# Shaping an antibody interface on a MarR-family regulator

The starting design is an antibody Fv whose heavy-chain and light-chain loops lie across a DNA-binding transcriptional regulator of the MarR family. Every structure and outcome described here comes from computation, not from measurement.

Target sequence: MELHDCMNFLLSVSQNKVFKHFSKLLQEYKLTPAQYGVLNCLWQDGALSPKQIGALLHLEAPTVSGILDRMQKADLIERSIDENSRRNVWVIPTEKANAMKDPIEKVTQQLNTVVLKDLADDETLVLKKALTTIITSDFHEDV

Starting design: VH: QVQLVQSGAEVKKPGSSVKVSCKASGGTFIPYEISWVRQAPGQGLEWMGGIDLLDGKTNYAQKFQGRVTITADESSAYMELSSLRSEDTAVYYCATDDGRYYLGYLDYWGQGTLVTVSS VL: DIQMTQSPSTLSASVGDRVTITCRASQNISDELAWYQQKPGKAPNLLIYKASILHTGVPSRFSGSGSGTEFTLTISSLQPDDLATYYCQQYYKYYTFGQGTKVEVK

In silico complex, binder last:
Amino acid sequence: MELHDCMNFLLSVSQNKVFKHFSKLLQEYKLTPAQYGVLNCLWQDGALSPKQIGALLHLEAPTVSGILDRMQKADLIERSIDENSRRNVWVIPTEKANAMKDPIEKVTQQLNTVVLKDLADDETLVLKKALTTIITSDFHEDV
Amino acid sequence: QVQLVQSGAEVKKPGSSVKVSCKASGGTFIPYEISWVRQAPGQGLEWMGGIDLLDGKTNYAQKFQGRVTITADESSAYMELSSLRSEDTAVYYCATDDGRYYLGYLDYWGQGTLVTVSS
Amino acid sequence: DIQMTQSPSTLSASVGDRVTITCRASQNISDELAWYQQKPGKAPNLLIYKASILHTGVPSRFSGSGSGTEFTLTISSLQPDDLATYYCQQYYKYYTFGQGTKVEVK
């Protein structure tokens, strides 16, 4: 198999290229792509538990916990505890985070414009559908 | 394949300065913070300071405040230690996390740079 | 500065023994504690983060526990490859290492 036909190679190189560009665009806001992902979830769905955030972002619990710790120290999110259960934690964005919502939406539109500029509209549609199918596919082999 | 590659060993006289470089390489690696840790012969690990690559803010351990300067450019981080003494003889490491999630613990370490201070 | 105190400084054990190393923080650091293994002439390797989570590729005989100010690294059955020096490190506010625990063969 040629290297350029390897799905792992294609995805890794593509992801790295997009990630570097997005990180550079977000630097003005002192925000990482992972932190953007958390804020996007909260802006779309409202208050979420760390478990719900992990499910939406496809991240393991320790990773989510670490990201949220850094975001709380940076005043990007707050955590609240349900008075009836101290194990229920809800995450909400701060006023500081909400103030950057509109500028960040423009940054993400700028990113997508650059990333997709050489693709036709139908190619973009197929690409998004294909990637979503891969994300939701079970890679386990039948027994 | 994340790697931190440091500059080579140095021999210095007391009273001089040393500047050690650290370069990150790897297709998916973007460090958000670089820390500098030293280890004198037969001694433990000692955090000297670090630089946040998002905003350029530096923090230094109290022991090294005033003698250490940590800087970075787009490709490398640098640690400069001034007014060297014999007790500064040590291996100097740069270290970071994997850069994707900015979690704070030190997952990746450079190979170390031996600095020898002798009269 | 948050100070980290490890005990013991040196530990002699036989292959197969259960080994326990403790680390005390001078203030509450929640679970923001890591454990590192270092062999002579090599850079440290991360073993455990968030007090109890095994880093990728670390054998299951290693475990960590604790929160707040008291933390423990345990090796359930010591192997020859585990002979090294072990360090705890807080990352709650800046960084501080413990002084290290050298594990030797009895």

Residues are numbered sequentially along each chain, not by an antibody convention. In CDR-H3, heavy-chain Y101, Y102 and L103 sit against a helical stretch of the target running from P62 to K73. The light chain meets the same stretch, pairing light-chain K50 with target D69 and light-chain E32 with target K73. CDR-H1 reaches target N16, F19, K20 and T32, with a salt bridge from heavy-chain E33 to target R70, while CDR-H2 rests on the target loop at K30.

Each candidate is made from, and compared with, the best design so far, called the baseline.

## CDR-H3 and its neighbours

The first candidate is heavy-chain Y102->G, at a tyrosine that lies against target R70 and hydrogen-bonds to it. The change is predicted to be harmful, and the complex cannot be modelled reliably. Glycine removes the side chain and loosens the loop, either of which could matter.

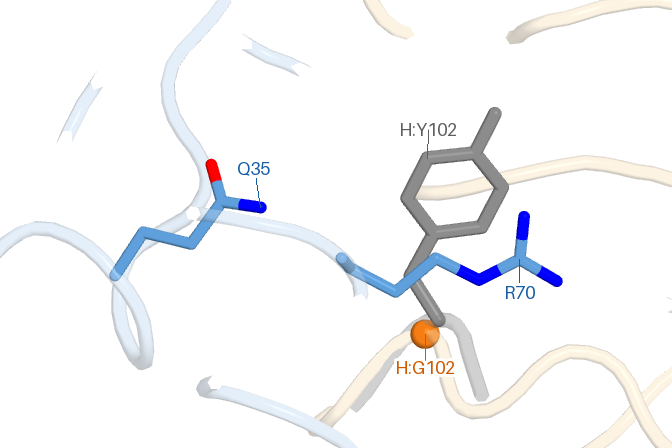
Heavy-chain Y102->G near target Q35 and R70, with the old side chain in gray, the new one in orange and target residues in blue. Each close-up shows one of several predicted models, with close polar atoms joined by dashes; the text counts only contacts that most of the models share.

Heavy-chain L103->E alters the leucine resting on target G66 and I67. The prediction is strongly harmful, with no dependable binding arrangement. A carboxylate on this nonpolar patch would probably give up water without finding a partner.

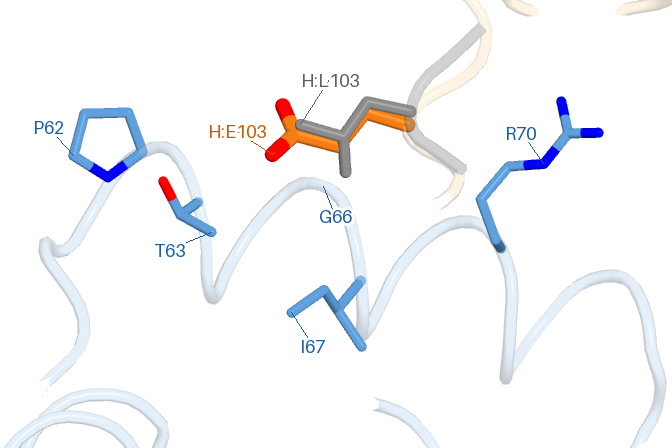
Heavy-chain L103->E with target P62, T63, G66, I67 and R70.

Light-chain E32->R reverses a charge that forms a salt bridge with target K73 but also lies near the acidic target D69. This is predicted to be very harmful, leaving the antibody's placement uncertain. Attraction to K73 likely matters more than repulsion from D69.

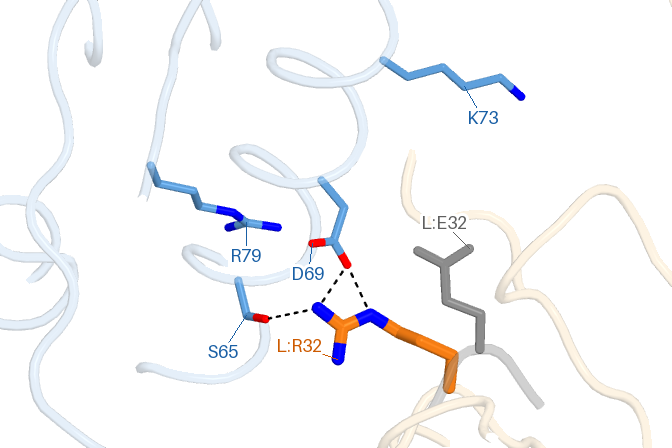
Light-chain E32->R beside target S65, D69, K73 and R79.

Heavy-chain Y102->F removes only the hydroxyl from the tyrosine on target R70. It is predicted to be highly harmful, and no trustworthy complex emerges. The lost hydrogen bond may contribute, but it cannot explain why glycine, which also lacks the hydroxyl, fares less badly.

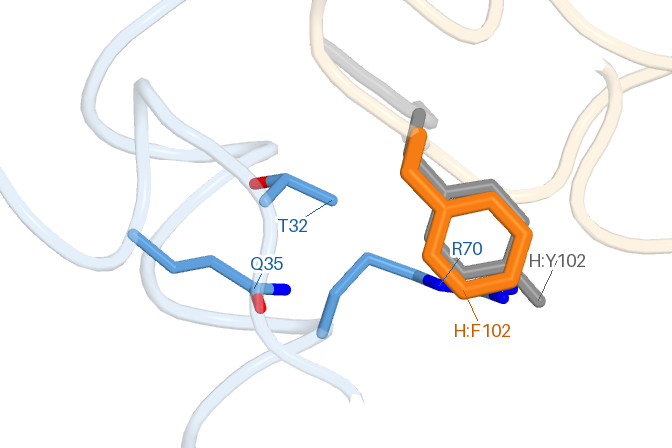
Heavy-chain Y102->F with target T32, Q35 and R70.

Heavy-chain Y102->E instead offers target R70 an opposite charge in place of the tyrosine's packing and hydrogen bond. A strongly harmful effect is predicted, again without a settled pose. The site seems to favor a ring and polar group together over charge alone.

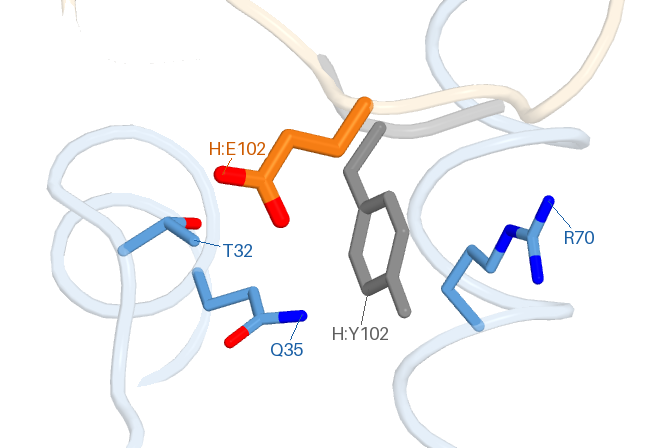
Heavy-chain Y102->E with target T32, Q35 and R70.

The next candidate combines heavy-chain G27->Y + heavy-chain R100->S + light-chain Y91->D. The glycine grazes target N16 and K20, the arginine hydrogen-bonds to target Q15, and the tyrosine brushes target K73. The set is predicted to be very harmful and yields no reliable complex. Added bulk, a lost hydrogen bond and a new charge are all possible causes, and they cannot be separated.

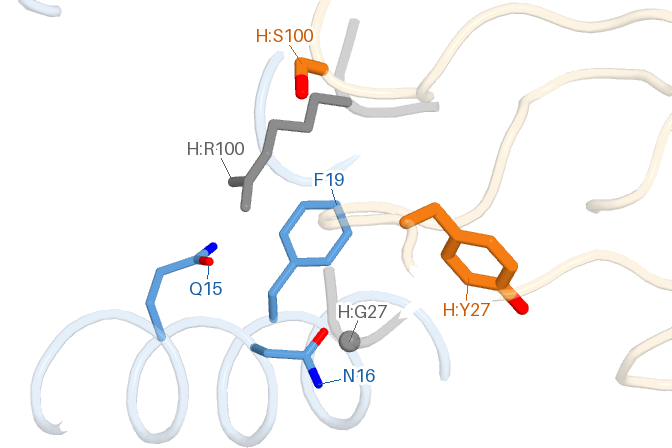
Heavy-chain R100->S + G27->Y, overlaid on the baseline pose, with target Q15, N16 and F19.

## The edges at target P62 and K30

Light-chain I53->V shortens a CDR-L2 side chain that rests on target P62. The change is predicted to be helpful and joins the baseline. Valine keeps the same contact. A smaller branched group may sit more comfortably against the proline ring, though the contacts show no clear cause.

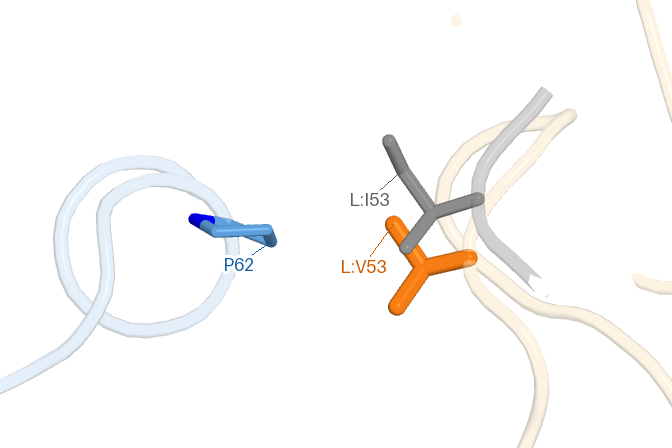
Light-chain I53->V beside target P62.

Heavy-chain L54->F + heavy-chain Y101->Q + light-chain Y91->N come together. The leucine lies on target K30, heavy-chain Y101 nestles among target A34, L59, T63 and I67, and light-chain Y91 just reaches target K73. Their joint effect is predicted to be severely harmful, with the pose unresolved. Losing a ring from the largely nonpolar site around heavy-chain Y101 is a plausible cause, but that change is not tested alone.

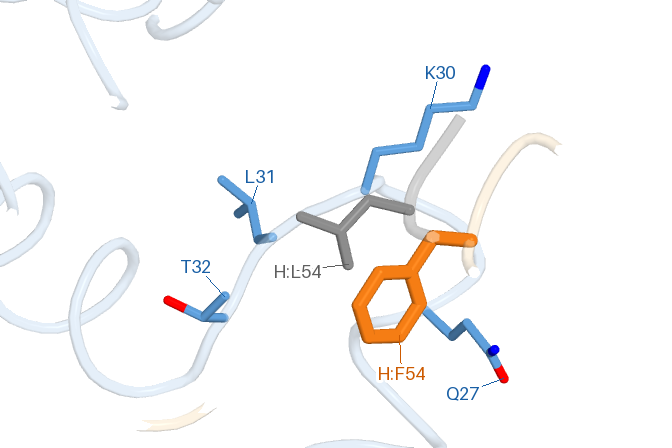
Heavy-chain L54->F, overlaid on the baseline pose, with target Q27, K30, L31 and T32.

Light-chain Y49->W changes a framework residue that has no consistent contact with the target. It is predicted to be very helpful and is carried forward alongside light-chain V53. The tryptophan now lies against target P62. Its larger ring system probably spans a gap that tyrosine leaves open, and proline is a good packing partner for an aromatic face.

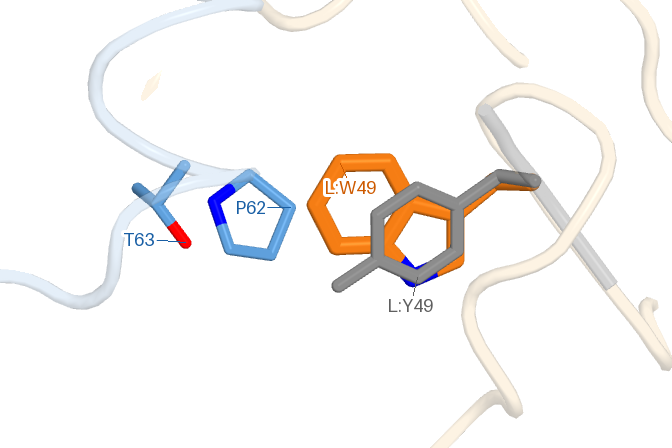
Light-chain Y49->W with target P62 and T63.

## The loops facing target T32, R70 and K73

Heavy-chain G104->Y adds a side chain where glycine only skims target R70. The addition is predicted to be harmful. Yet the tyrosine packs against R70 and hydrogen-bonds to it, and the backbone of heavy-chain Y102 gains a bond to the same arginine. These contacts do not explain the result, though fitting a bulky ring may carry a hidden cost.

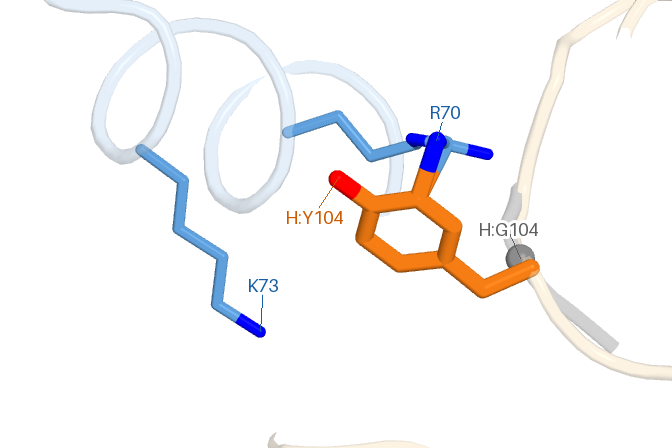
Heavy-chain G104->Y with target R70 and K73.

Heavy-chain Y32->E + heavy-chain E33->L + light-chain Y92->F alter, respectively, packing on target T32, the salt bridge to target R70, and a residue whose backbone bonds to target K73. This candidate is predicted to be highly harmful, and its placement is unreliable. Leucine cannot keep the salt bridge and glutamate offers little packing surface, but no single change can be blamed.

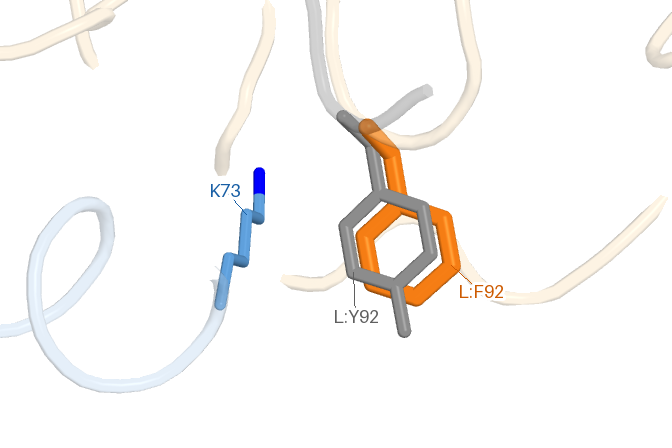
Light-chain Y92->F, overlaid on the baseline pose, beside target K73.

Light-chain Y94->N replaces a CDR-L3 tyrosine with no regular target contact. The swap is predicted to be harmless but brings no gain, so the baseline stands. Asparagine also stays clear of the target, although light-chain Y92 picks up packing on target K73. Position 94 appears to lie outside the working interface.

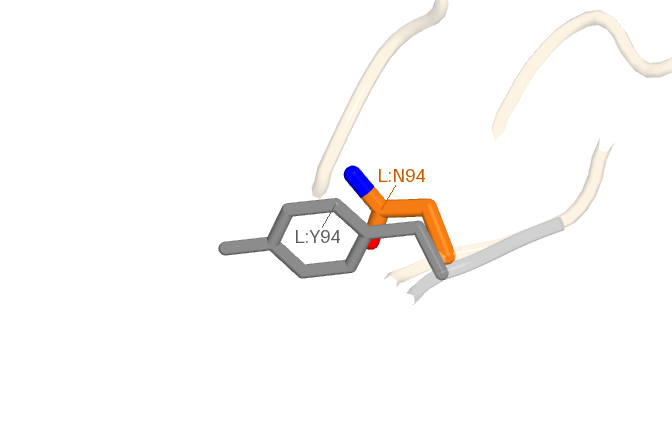
Light-chain Y94->N, with no target residue near enough to be drawn.

Heavy-chain Y32->K tests the CDR-H1 ring on target T32 by itself. The predicted effect is harmful. Lysine leaves T32 and merely brushes target K30, while heavy-chain L54 gains packing on target Q27 and light-chain E32 gains a salt bridge to target R70. These additions apparently fail to make up for the ring, which may suit this site better than a flexible, charged chain.

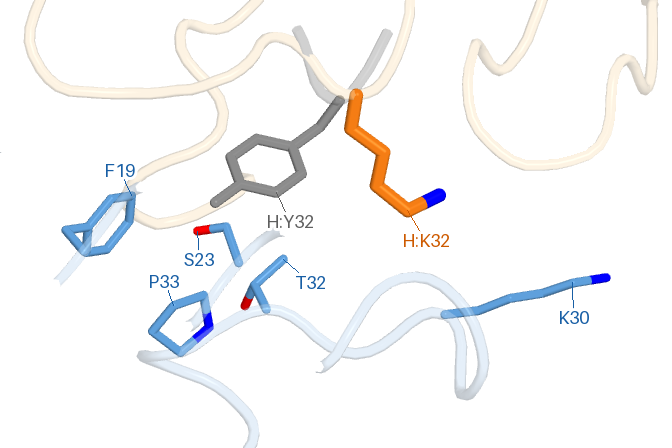
Heavy-chain Y32->K with target F19, S23, K30, T32 and P33.

Heavy-chain Y102->G returns on the current baseline, where the tyrosine packs on target T32 and R70 and hydrogen-bonds to R70. Once more it is predicted to be harmful. This time a pose can be read: glycine makes a backbone hydrogen bond to R70, but the ring's packing is gone and heavy-chain R100 loses its hold on target F19. The tyrosine may therefore also help position the loop.

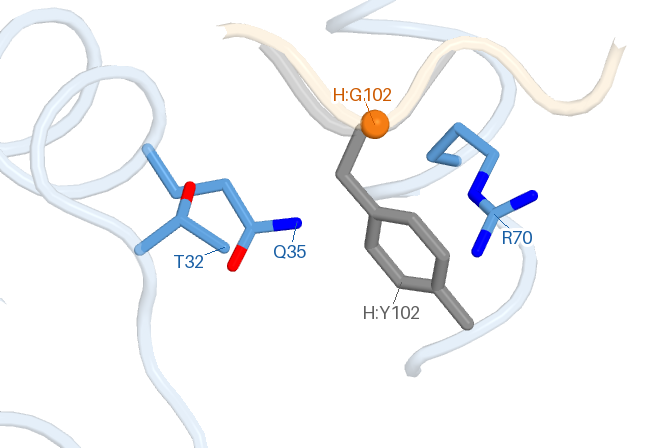
Heavy-chain Y102->G with target T32, Q35 and R70.

Light-chain Y92->Q changes the residue whose backbone bonds to target K73. It is predicted to be harmless, about level with the baseline, and is not adopted. Glutamine keeps the bond, as expected for an interaction that does not use the side chain.

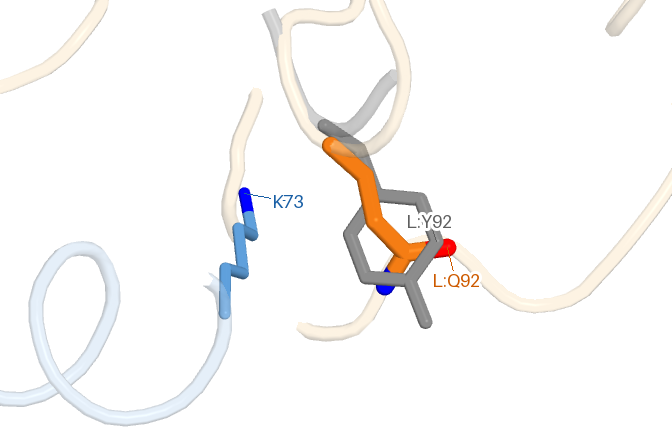
Light-chain Y92->Q beside target K73.

Heavy-chain L103->V shortens the leucine on target G66 and I67 while keeping it nonpolar. This is predicted to be harmful. Valine still touches G66 but no longer reaches I67, and heavy-chain R100 slips off target F19. Taken with the glutamate result, this suggests that the site needs both hydrophobicity and length.

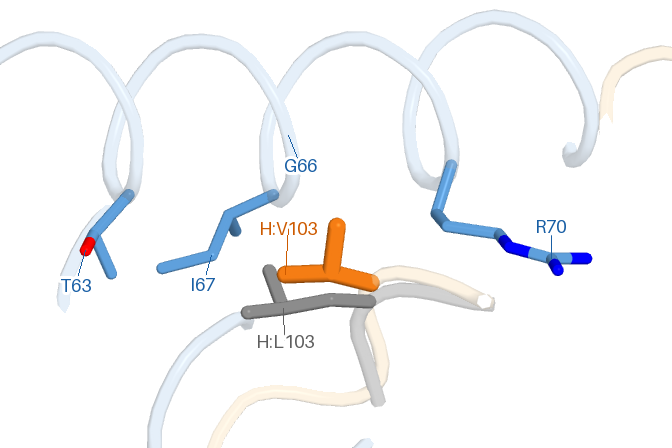
Heavy-chain L103->V with target T63, G66, I67 and R70.

Heavy-chain D55->L + G104->E + L106->F change an aspartate resting on target K30, the glycine skimming target R70, and a leucine with no lasting target contact. The combination is predicted to be helpful and becomes the baseline.

Heavy-chain L55 stays on target K30, and heavy-chain F106 remains off the target. Heavy-chain E104 packs against target R70 and K73 and forms a salt bridge with K73, despite lying near the acidic D69. Heavy-chain L54 gains packing on target L31, and new backbone bonds link heavy-chain Y102 to target R70 and light-chain Y91 to target K73. Light-chain K50 loses its packing on target S65. A flexible acid may suit this basic patch better than the tyrosine tried earlier, but the credit belongs to the three changes as a group.

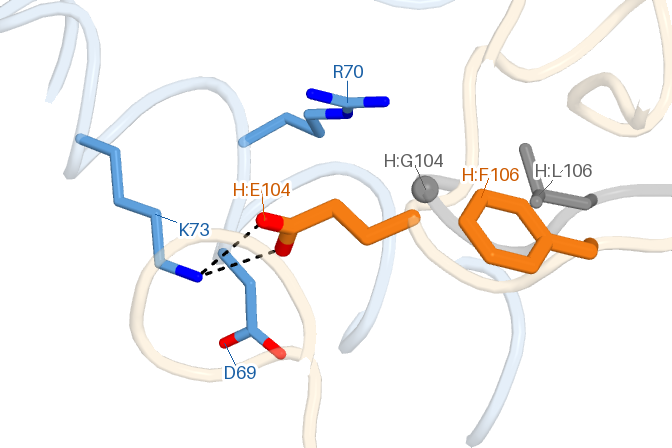
Heavy-chain G104->E + L106->F with target D69, R70 and K73.

## The assembled interface

The best design carries light-chain Y49->W + I53->V and heavy-chain D55->L + G104->E + L106->F. It is predicted to be far better than the starting design, and its interface is modelled with confidence.

Final design: VH: QVQLVQSGAEVKKPGSSVKVSCKASGGTFIPYEISWVRQAPGQGLEWMGGIDLLLGKTNYAQKFQGRVTITADESSAYMELSSLRSEDTAVYYCATDDGRYYLEYFDYWGQGTLVTVSS VL: DIQMTQSPSTLSASVGDRVTITCRASQNISDELAWYQQKPGKAPNLLIWKASVLHTGVPSRFSGSGSGTEFTLTISSLQPDDLATYYCQQYYKYYTFGQGTKVEVK

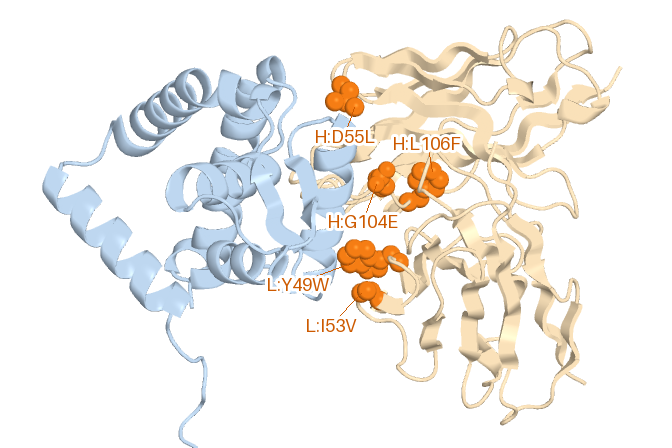
The whole final complex, with the target in pale blue, the binder in pale orange and side chains that differ from the start as orange spheres.

## What the target asks of a binder

The predictions favor a CDR-H3 fitted closely to the target's P62 to K73 stretch. Heavy-chain 102 prefers tyrosine against target T32 and R70, and heavy-chain 103 prefers a nonpolar side chain long enough to reach target I67. Heavy-chain Y101 fills the neighbouring site, though its role is not tested in isolation. At the edges, the predictions favor light-chain W49 and V53 on target P62, and heavy-chain Y32 on target T32.

The target's basic R70 and K73 are met by acids: light-chain E32 and, on less direct evidence, heavy-chain E33 and E104. Light-chain K50 answers target D69. Light-chain 92 and 94 each accept a polar amide in place of tyrosine.

The predictions argue against glycine, phenylalanine or glutamate at heavy-chain 102, a charged or shortened side chain at heavy-chain 103, tyrosine at heavy-chain 104, and a positive charge at position 32 of either chain.